Interviewer: The target is a cupin from the Terrabacteria group: MASAEHKDFNKPDEVRTFEKGKLELVNIGGGVVGRLTLEPGWRWSQHVKPVAGTEWCEAPHFQYHASGRIHVVMADGAEMEVGPGDVTALPSGHDAWVVGNEPVVLIDWQGASNYARG

The starting minibinder is: SPLSRAQRAFYRANIASARRMMREHGAPEEEQRRVVRRMRRAAARGDFRRFWRIHEDAMRAIRQQ

Predicted starting complex, target first:
């Protein structure tokens, strides 16, 4: 019985694209893990909201930030700026945007399959 | 109801990607056509949630075969 698994984000099980961003998903260990890549100038309320149709991003997130910097605003008013090496847990109800000129790359263990679903 | 050019481009790109993934994982042509048809119907209505549900179900199906 083989229980060990590995996956390669360069050969993802699912790819979702949006303006200035993409999400690569792998199915592993009975769950879903995502790699989100966001270009400079990306903002959820500008580039995703028009297709998602919700006031805020409703996907909860549990994330590791590999590169770039991103600013997050929660619906309750809380804000944070996160960068390489940070781990975040975000409940539903947020907006976010890339800070500076470096692309953001992050790994998402929670909410990845629901990202951009509305 | 008409979709914007940006919405159409979004749906078209993601339908194409999904079919490519199904093909690469050996899904039968009939299944590919059925999924694409359902995705196109949801896209035509701008039904974002249904679109991704169909997409996600299809991706799970090719991994559970």
């Amino acid at each position: 019985m083989a229980s060990a698994e590995h996956k390669d984000f360069n050969k993802p099980d699912e790819v979702r694209t949006f303006e200035k961003g993409k999400l690569e998903l792998v199915n592993i260990g009975g769950g879903v893990v995502g790699r989100l890549t966001l270009e400079p100038g990306w903002r959820w309320s500008q580039h995703v909201k028009p297709v998602a149709g919700t006031e805020w991003c409703e996907a909860p997130h549990f994330q590791y930030h590999a590169s770039g910097r991103i600013h997050v605003v929660m619906a309750d008013g809380a804000e944070m700026e996160v960068g390489p090496g940070d781990v975040t847990a975000l409940p539903s109800g947020h907006d976010a945007w890339v800070v500076g000129n470096e692309p953001v790359v992050l790994i998402d263990w929670q909410g990845a399959s629901n990202y951009a679903r509305g | 109801s008409p979709l914007s050019r940006a919405q159409r481009a979004f749906y078209r790109a993601n339908i194409a990607s999904a079919r490519r993934m199904m093909r690469e994982h050996g899904a039968p042509e009939e299944e590919q056509r059925r999924v694409v048809r359902r995705m196109r119907r949801a896209a035509a209505r701008g039904d974002f949630r249904r679109f991704w549900r169909i997409h996600e179900d299809a991706m799970r199906a090719i991994r559970q075969q």

Designer: Every structure and binding effect here is predicted by computation, and none is measured.

Interviewer: What does F48Y do in the binder's third helix?

Designer: F48 has no reliable contacts, since the starting design cannot be placed with confidence. The predicted effect is strongly positive, and this variant becomes the parent. Y48 rests against target V51 and A52, where a ring with a polar tip may suit a partly exposed hydrophobic patch.

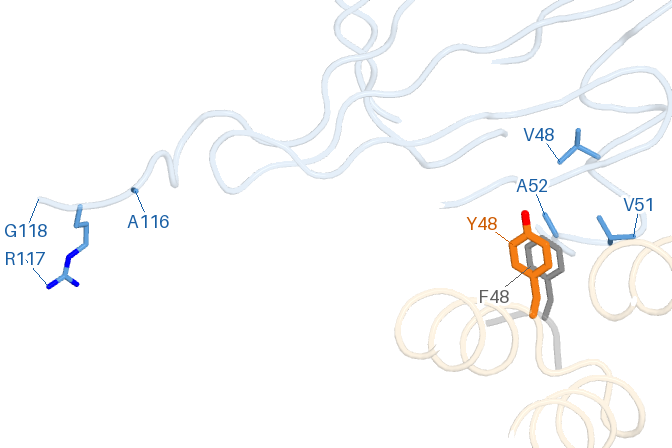
F48Y near target V48, V51 and A52, with the old side chain gray, the new one orange and target residues blue. These views use one predicted model apiece and draw its polar contacts as dashes; the text goes by what most predictions agree on, which may be fewer bonds.

Interviewer: What about S17D+M21L in the first helix?

Designer: Binder S17 has no stable contact, and M21 grazes target P12 through V15. The pair scores below the parent. D17 hydrogen-bonds to target T17, but binder N14 loses a bond to that residue and L21 finds no steady partner. The aspartate may simply compete with N14.

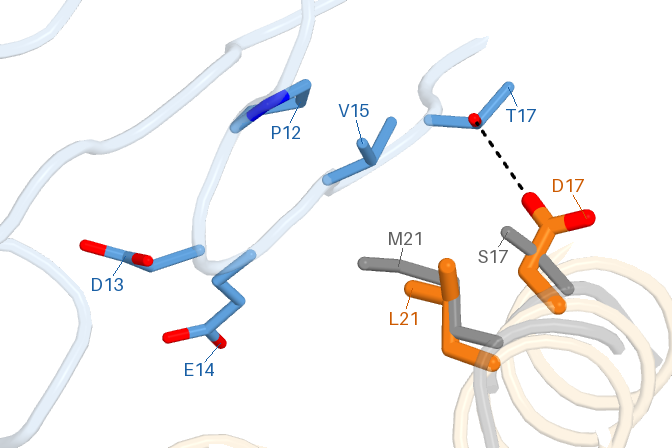
S17D+M21L beside target P12 through V15 and T17.

Interviewer: And M21I alone?

Designer: Replacing that same lightly touching methionine is expected to hurt badly. I21 meets target E14 and binder E56 meets target R16, while binder Q7 leaves target V51. Isoleucine branches near the backbone, which may disturb how the helix sits.

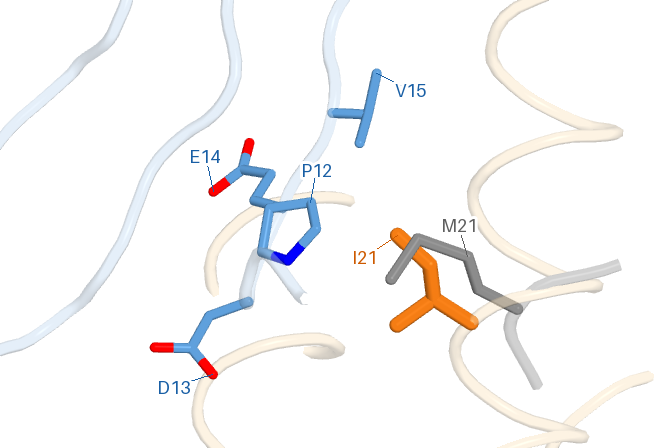
M21I beside target P12 through V15.

Interviewer: How does F10L fare?

Designer: Binder F10 lies against target F18 and V51. The variant scores far below the parent and has no dependable placement. Leucine is hydrophobic too, so the patch probably needs the ring's size and shape.

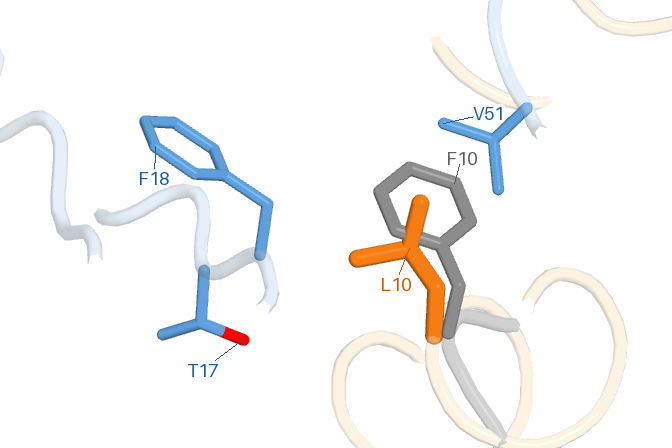
F10L overlaid on the parent's pose, near target F18 and V51.

Interviewer: What happens with N14T?

Designer: Binder N14 hydrogen-bonds to the backbone and side chain of target T17. The predicted effect is strongly negative. The pose becomes uncertain, perhaps because threonine cannot match the amide's reach.

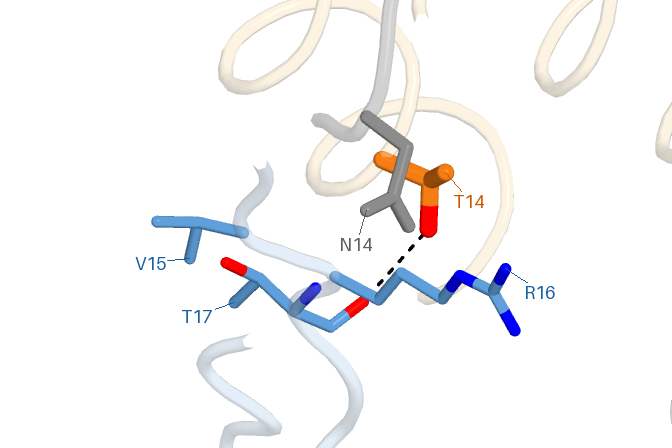
N14T near target V15, R16 and T17.

Interviewer: And F10E+R60Q?

Designer: Binder F10 covers target F18 and V51, while R60 skims target N27 and V32. The pair underperforms severely in silico, with no reliable pose. A charge on that hydrophobic patch is a plausible cause, though R60Q may contribute.

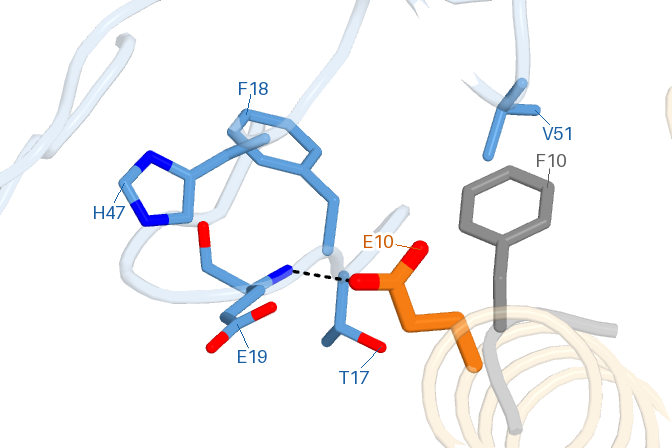
F10E near target F18, E19 and V51.

Interviewer: What about R49H+R60E?

Designer: Binder R49 has no steady partner in this parent, and R60 has only its light contacts with target N27 and V32. These swaps are expected to hurt. Neither new residue engages the target, although binder R63 reaches target N27. The contacts leave the decline unexplained.

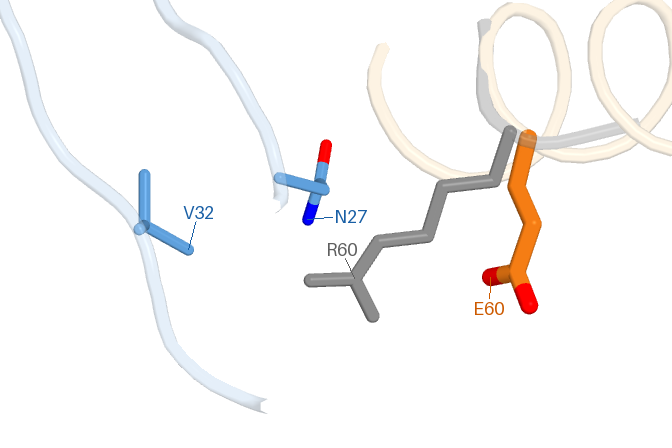
R60E beside target N27 and V32.

Interviewer: How does N14K compare?

Designer: It replaces the binder amide bonded to target T17, and scores far below the parent. No clear placement remains. Since both shorter threonine and longer lysine do poorly, asparagine's hydrogen-bonding geometry probably matters.

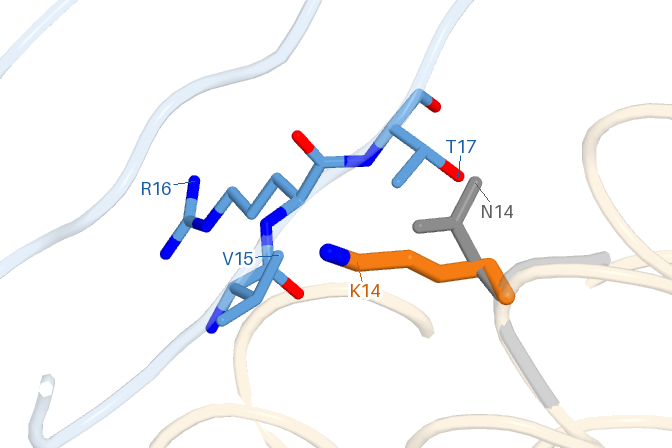
N14K overlaid on the parent's pose, near target V15, R16 and T17.

Interviewer: What does M21L+E56S do?

Designer: Binder M21 brushes target P12 through V15, and E56 brushes target E14 and R16. The variant outperforms the parent in silico and replaces it. S56 hydrogen-bonds to target E14 and R16, L21 grazes target V15, and binder N14 loses its bond to target T17's side chain. Small, neutral serine may fit beside those opposite charges better than glutamate, but neither swap is assessed alone.

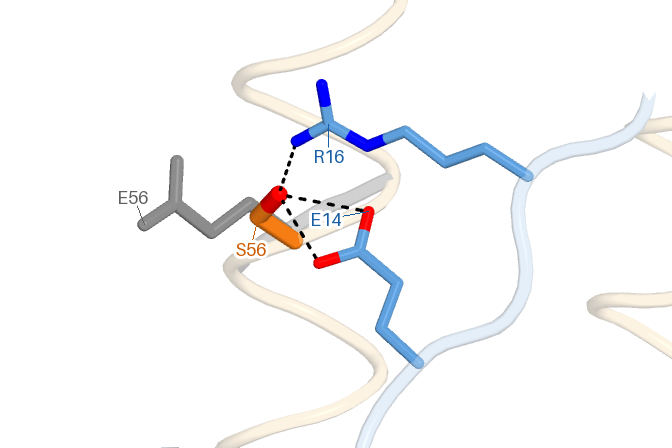
E56S beside target E14 and R16.

Interviewer: And H25F+H55S?

Designer: Binder H25 has no lasting contact, while H55 leans on target E14 and hydrogen-bonds to it. The predicted effect is positive, so both swaps carry forward. F25 lies against target D13, S55 keeps a bond to target E14, and binder L21 settles onto target E14 and V15. The smaller serine may allow closer seating while phenylalanine extends the contact surface.

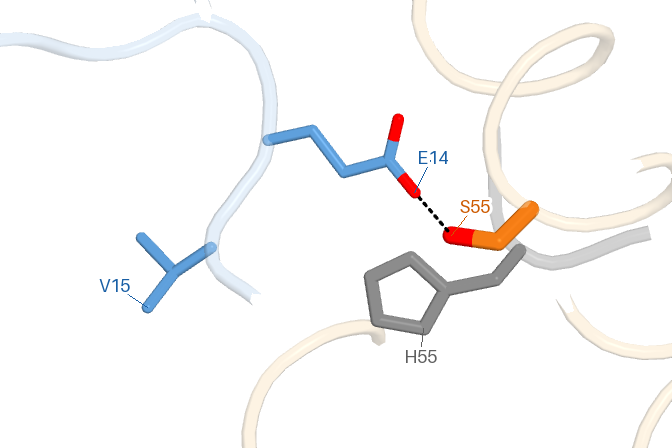
H55S beside target E14 and V15.

Interviewer: What comes of L21A+S56E?

Designer: Binder L21 now covers target E14 and V15, and S56 bonds to target E14 and R16. The pair is expected to hurt greatly. A21 retains only target E14, and E56 forms a salt bridge with target R16. The binder shifts, its Y48 leaving target F18 and its S55 losing the bond to target E14. Those losses apparently outweigh the salt bridge.

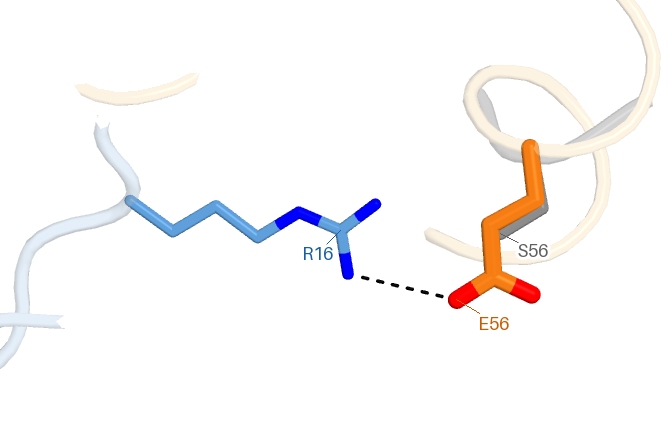
S56E near target R16, with the parent overlaid on the variant's pose.

Interviewer: What about A6Q?

Designer: Binder A6 just reaches target V51. The variant scores about level with the parent, which stays. Q6 hydrogen-bonds to target E19 and rests against it and P50. Ordering a flexible, exposed side chain may cost as much as those contacts return.

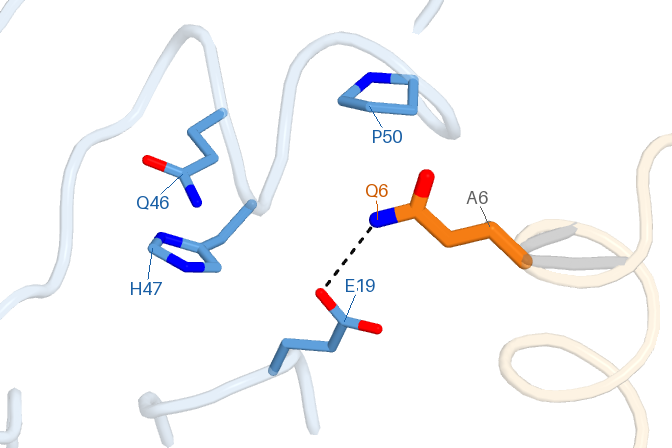
A6Q near target E19 and P50.

Interviewer: And R5P+A6Q?

Designer: Binder R5 has no stable partner, and A6 grazes target V51. The predicted effect is roughly neutral, and neither swap is kept. Q6 again meets target E19 and P50, while P5 stays uninvolved. Proline is probably tolerated because it sits near the helix's beginning.

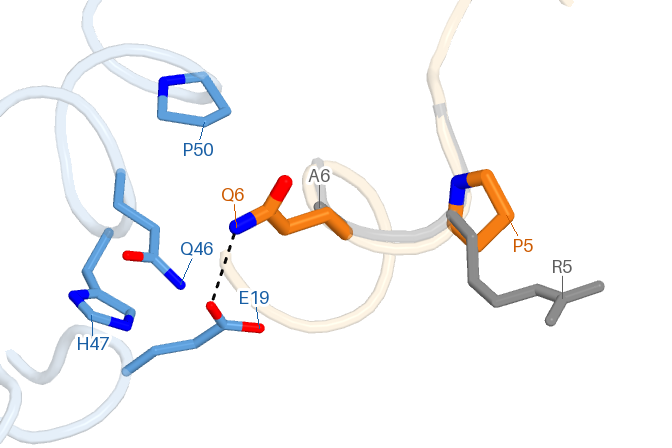
R5P+A6Q with target E19 and P50.

Interviewer: How does N14S+S55R fare?

Designer: Binder N14 touches target T17 and bonds to its backbone, while S55 bonds to target E14. The variant underperforms heavily in silico and cannot be placed reliably. Serine may fall short of that backbone, arginine may crowd its site, or both.

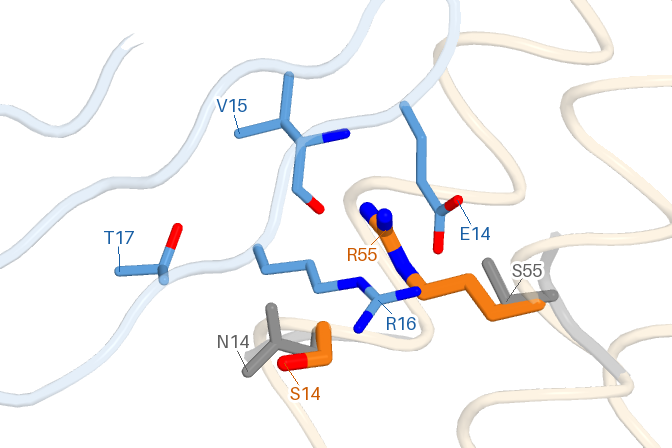
N14S+S55R overlaid on the parent's pose, near target E14 through T17.

Interviewer: What does E30R do in the second helix?

Designer: Binder E30 makes no steady target contact. The variant scores about the same as the parent and is not kept. R30 is also unengaged, and binder R49 loses a salt bridge to target E58, suggesting that this bridge contributes little.

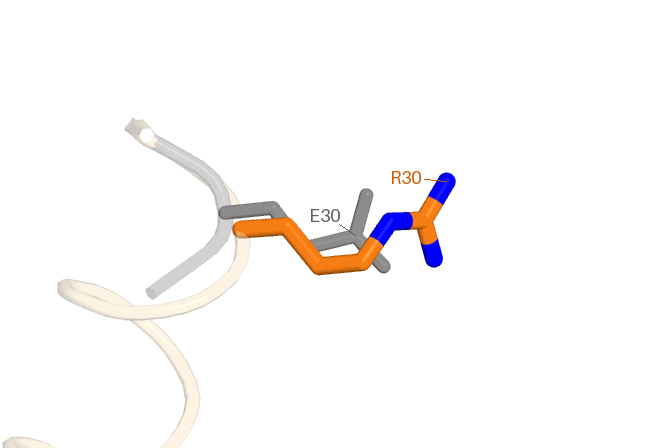
E30R, with no target residue close enough to draw.

Interviewer: And Y11Q+M59L?

Designer: Binder Y11 skims target V51, and M59 lies across target D13 and E14. The predicted effect is sharply negative, leaving the pose uncertain. Branched leucine may not follow the surface as methionine does, but losing the tyrosine could also be responsible.

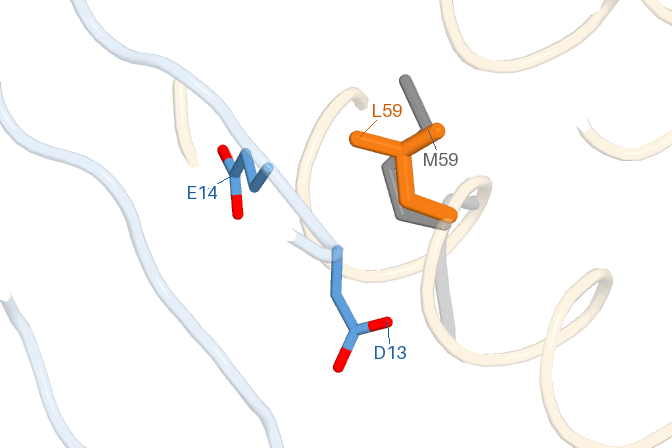
M59L overlaid on the parent's pose, near target D13 and E14.

Interviewer: What about Y48W+R63F?

Designer: Binder Y48 nestles against target F18, V51 and A52. Binder R63 forms a salt bridge with target D13, despite the like charge of target K7 nearby. The pair scores far below the parent, with no trustworthy pose. Tryptophan may be too bulky, and phenylalanine cannot replace the charge pairing.

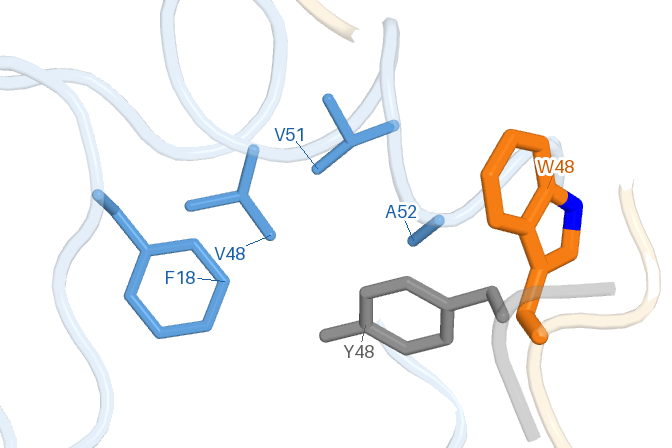
Y48W overlaid on the parent's pose, near target F18, V51 and A52.

Interviewer: Which design comes out best overall?

Designer: The one carrying M21L+H25F+F48Y+H55S+E56S, which scores far above the start and has a confidently predicted interface: SPLSRAQRAFYRANIASARRLMREFGAPEEEQRRVVRRMRRAAARGDYRRFWRISSDAMRAIRQQ

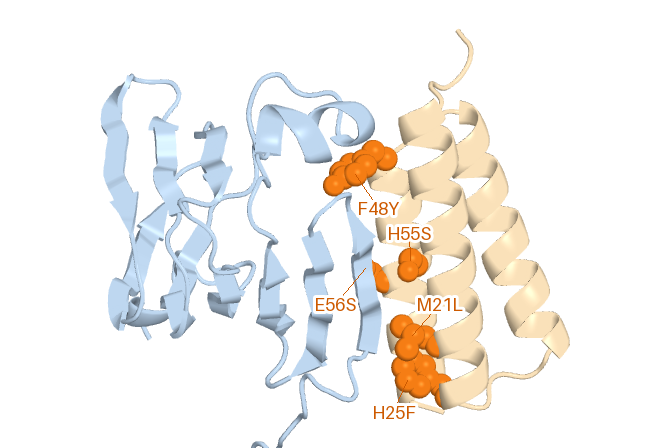
The final complex, with the target pale blue, the binder pale orange and side chains that differ from the start as orange spheres.

Interviewer: So what does this target want from a binder?

Designer: The predictions favor aromatic rings on the target's F18, V51 and A52 patch, specifically binder F10 and Y48, along with an asparagine at binder position 14 to bond with the backbone of target T17.

Around target E14 and R16, they favor small hydrogen-bonding residues, binder S55 and S56, with hydrophobic L21, F25 and M59 covering target D13 through V15. Binder R60 and R63 add polar links to target N27 and D13. Support for these choices comes from paired swaps, so their individual worth is less certain.

The predictions disfavor losing the ring at binder position 10, replacing the amide at 14 or putting isoleucine at 21. Paired swaps also caution against tryptophan at 48, arginine at 55 and glutamate at 56. Extra contacts at the rim, like those of binder Q6, bring no clear predicted gain.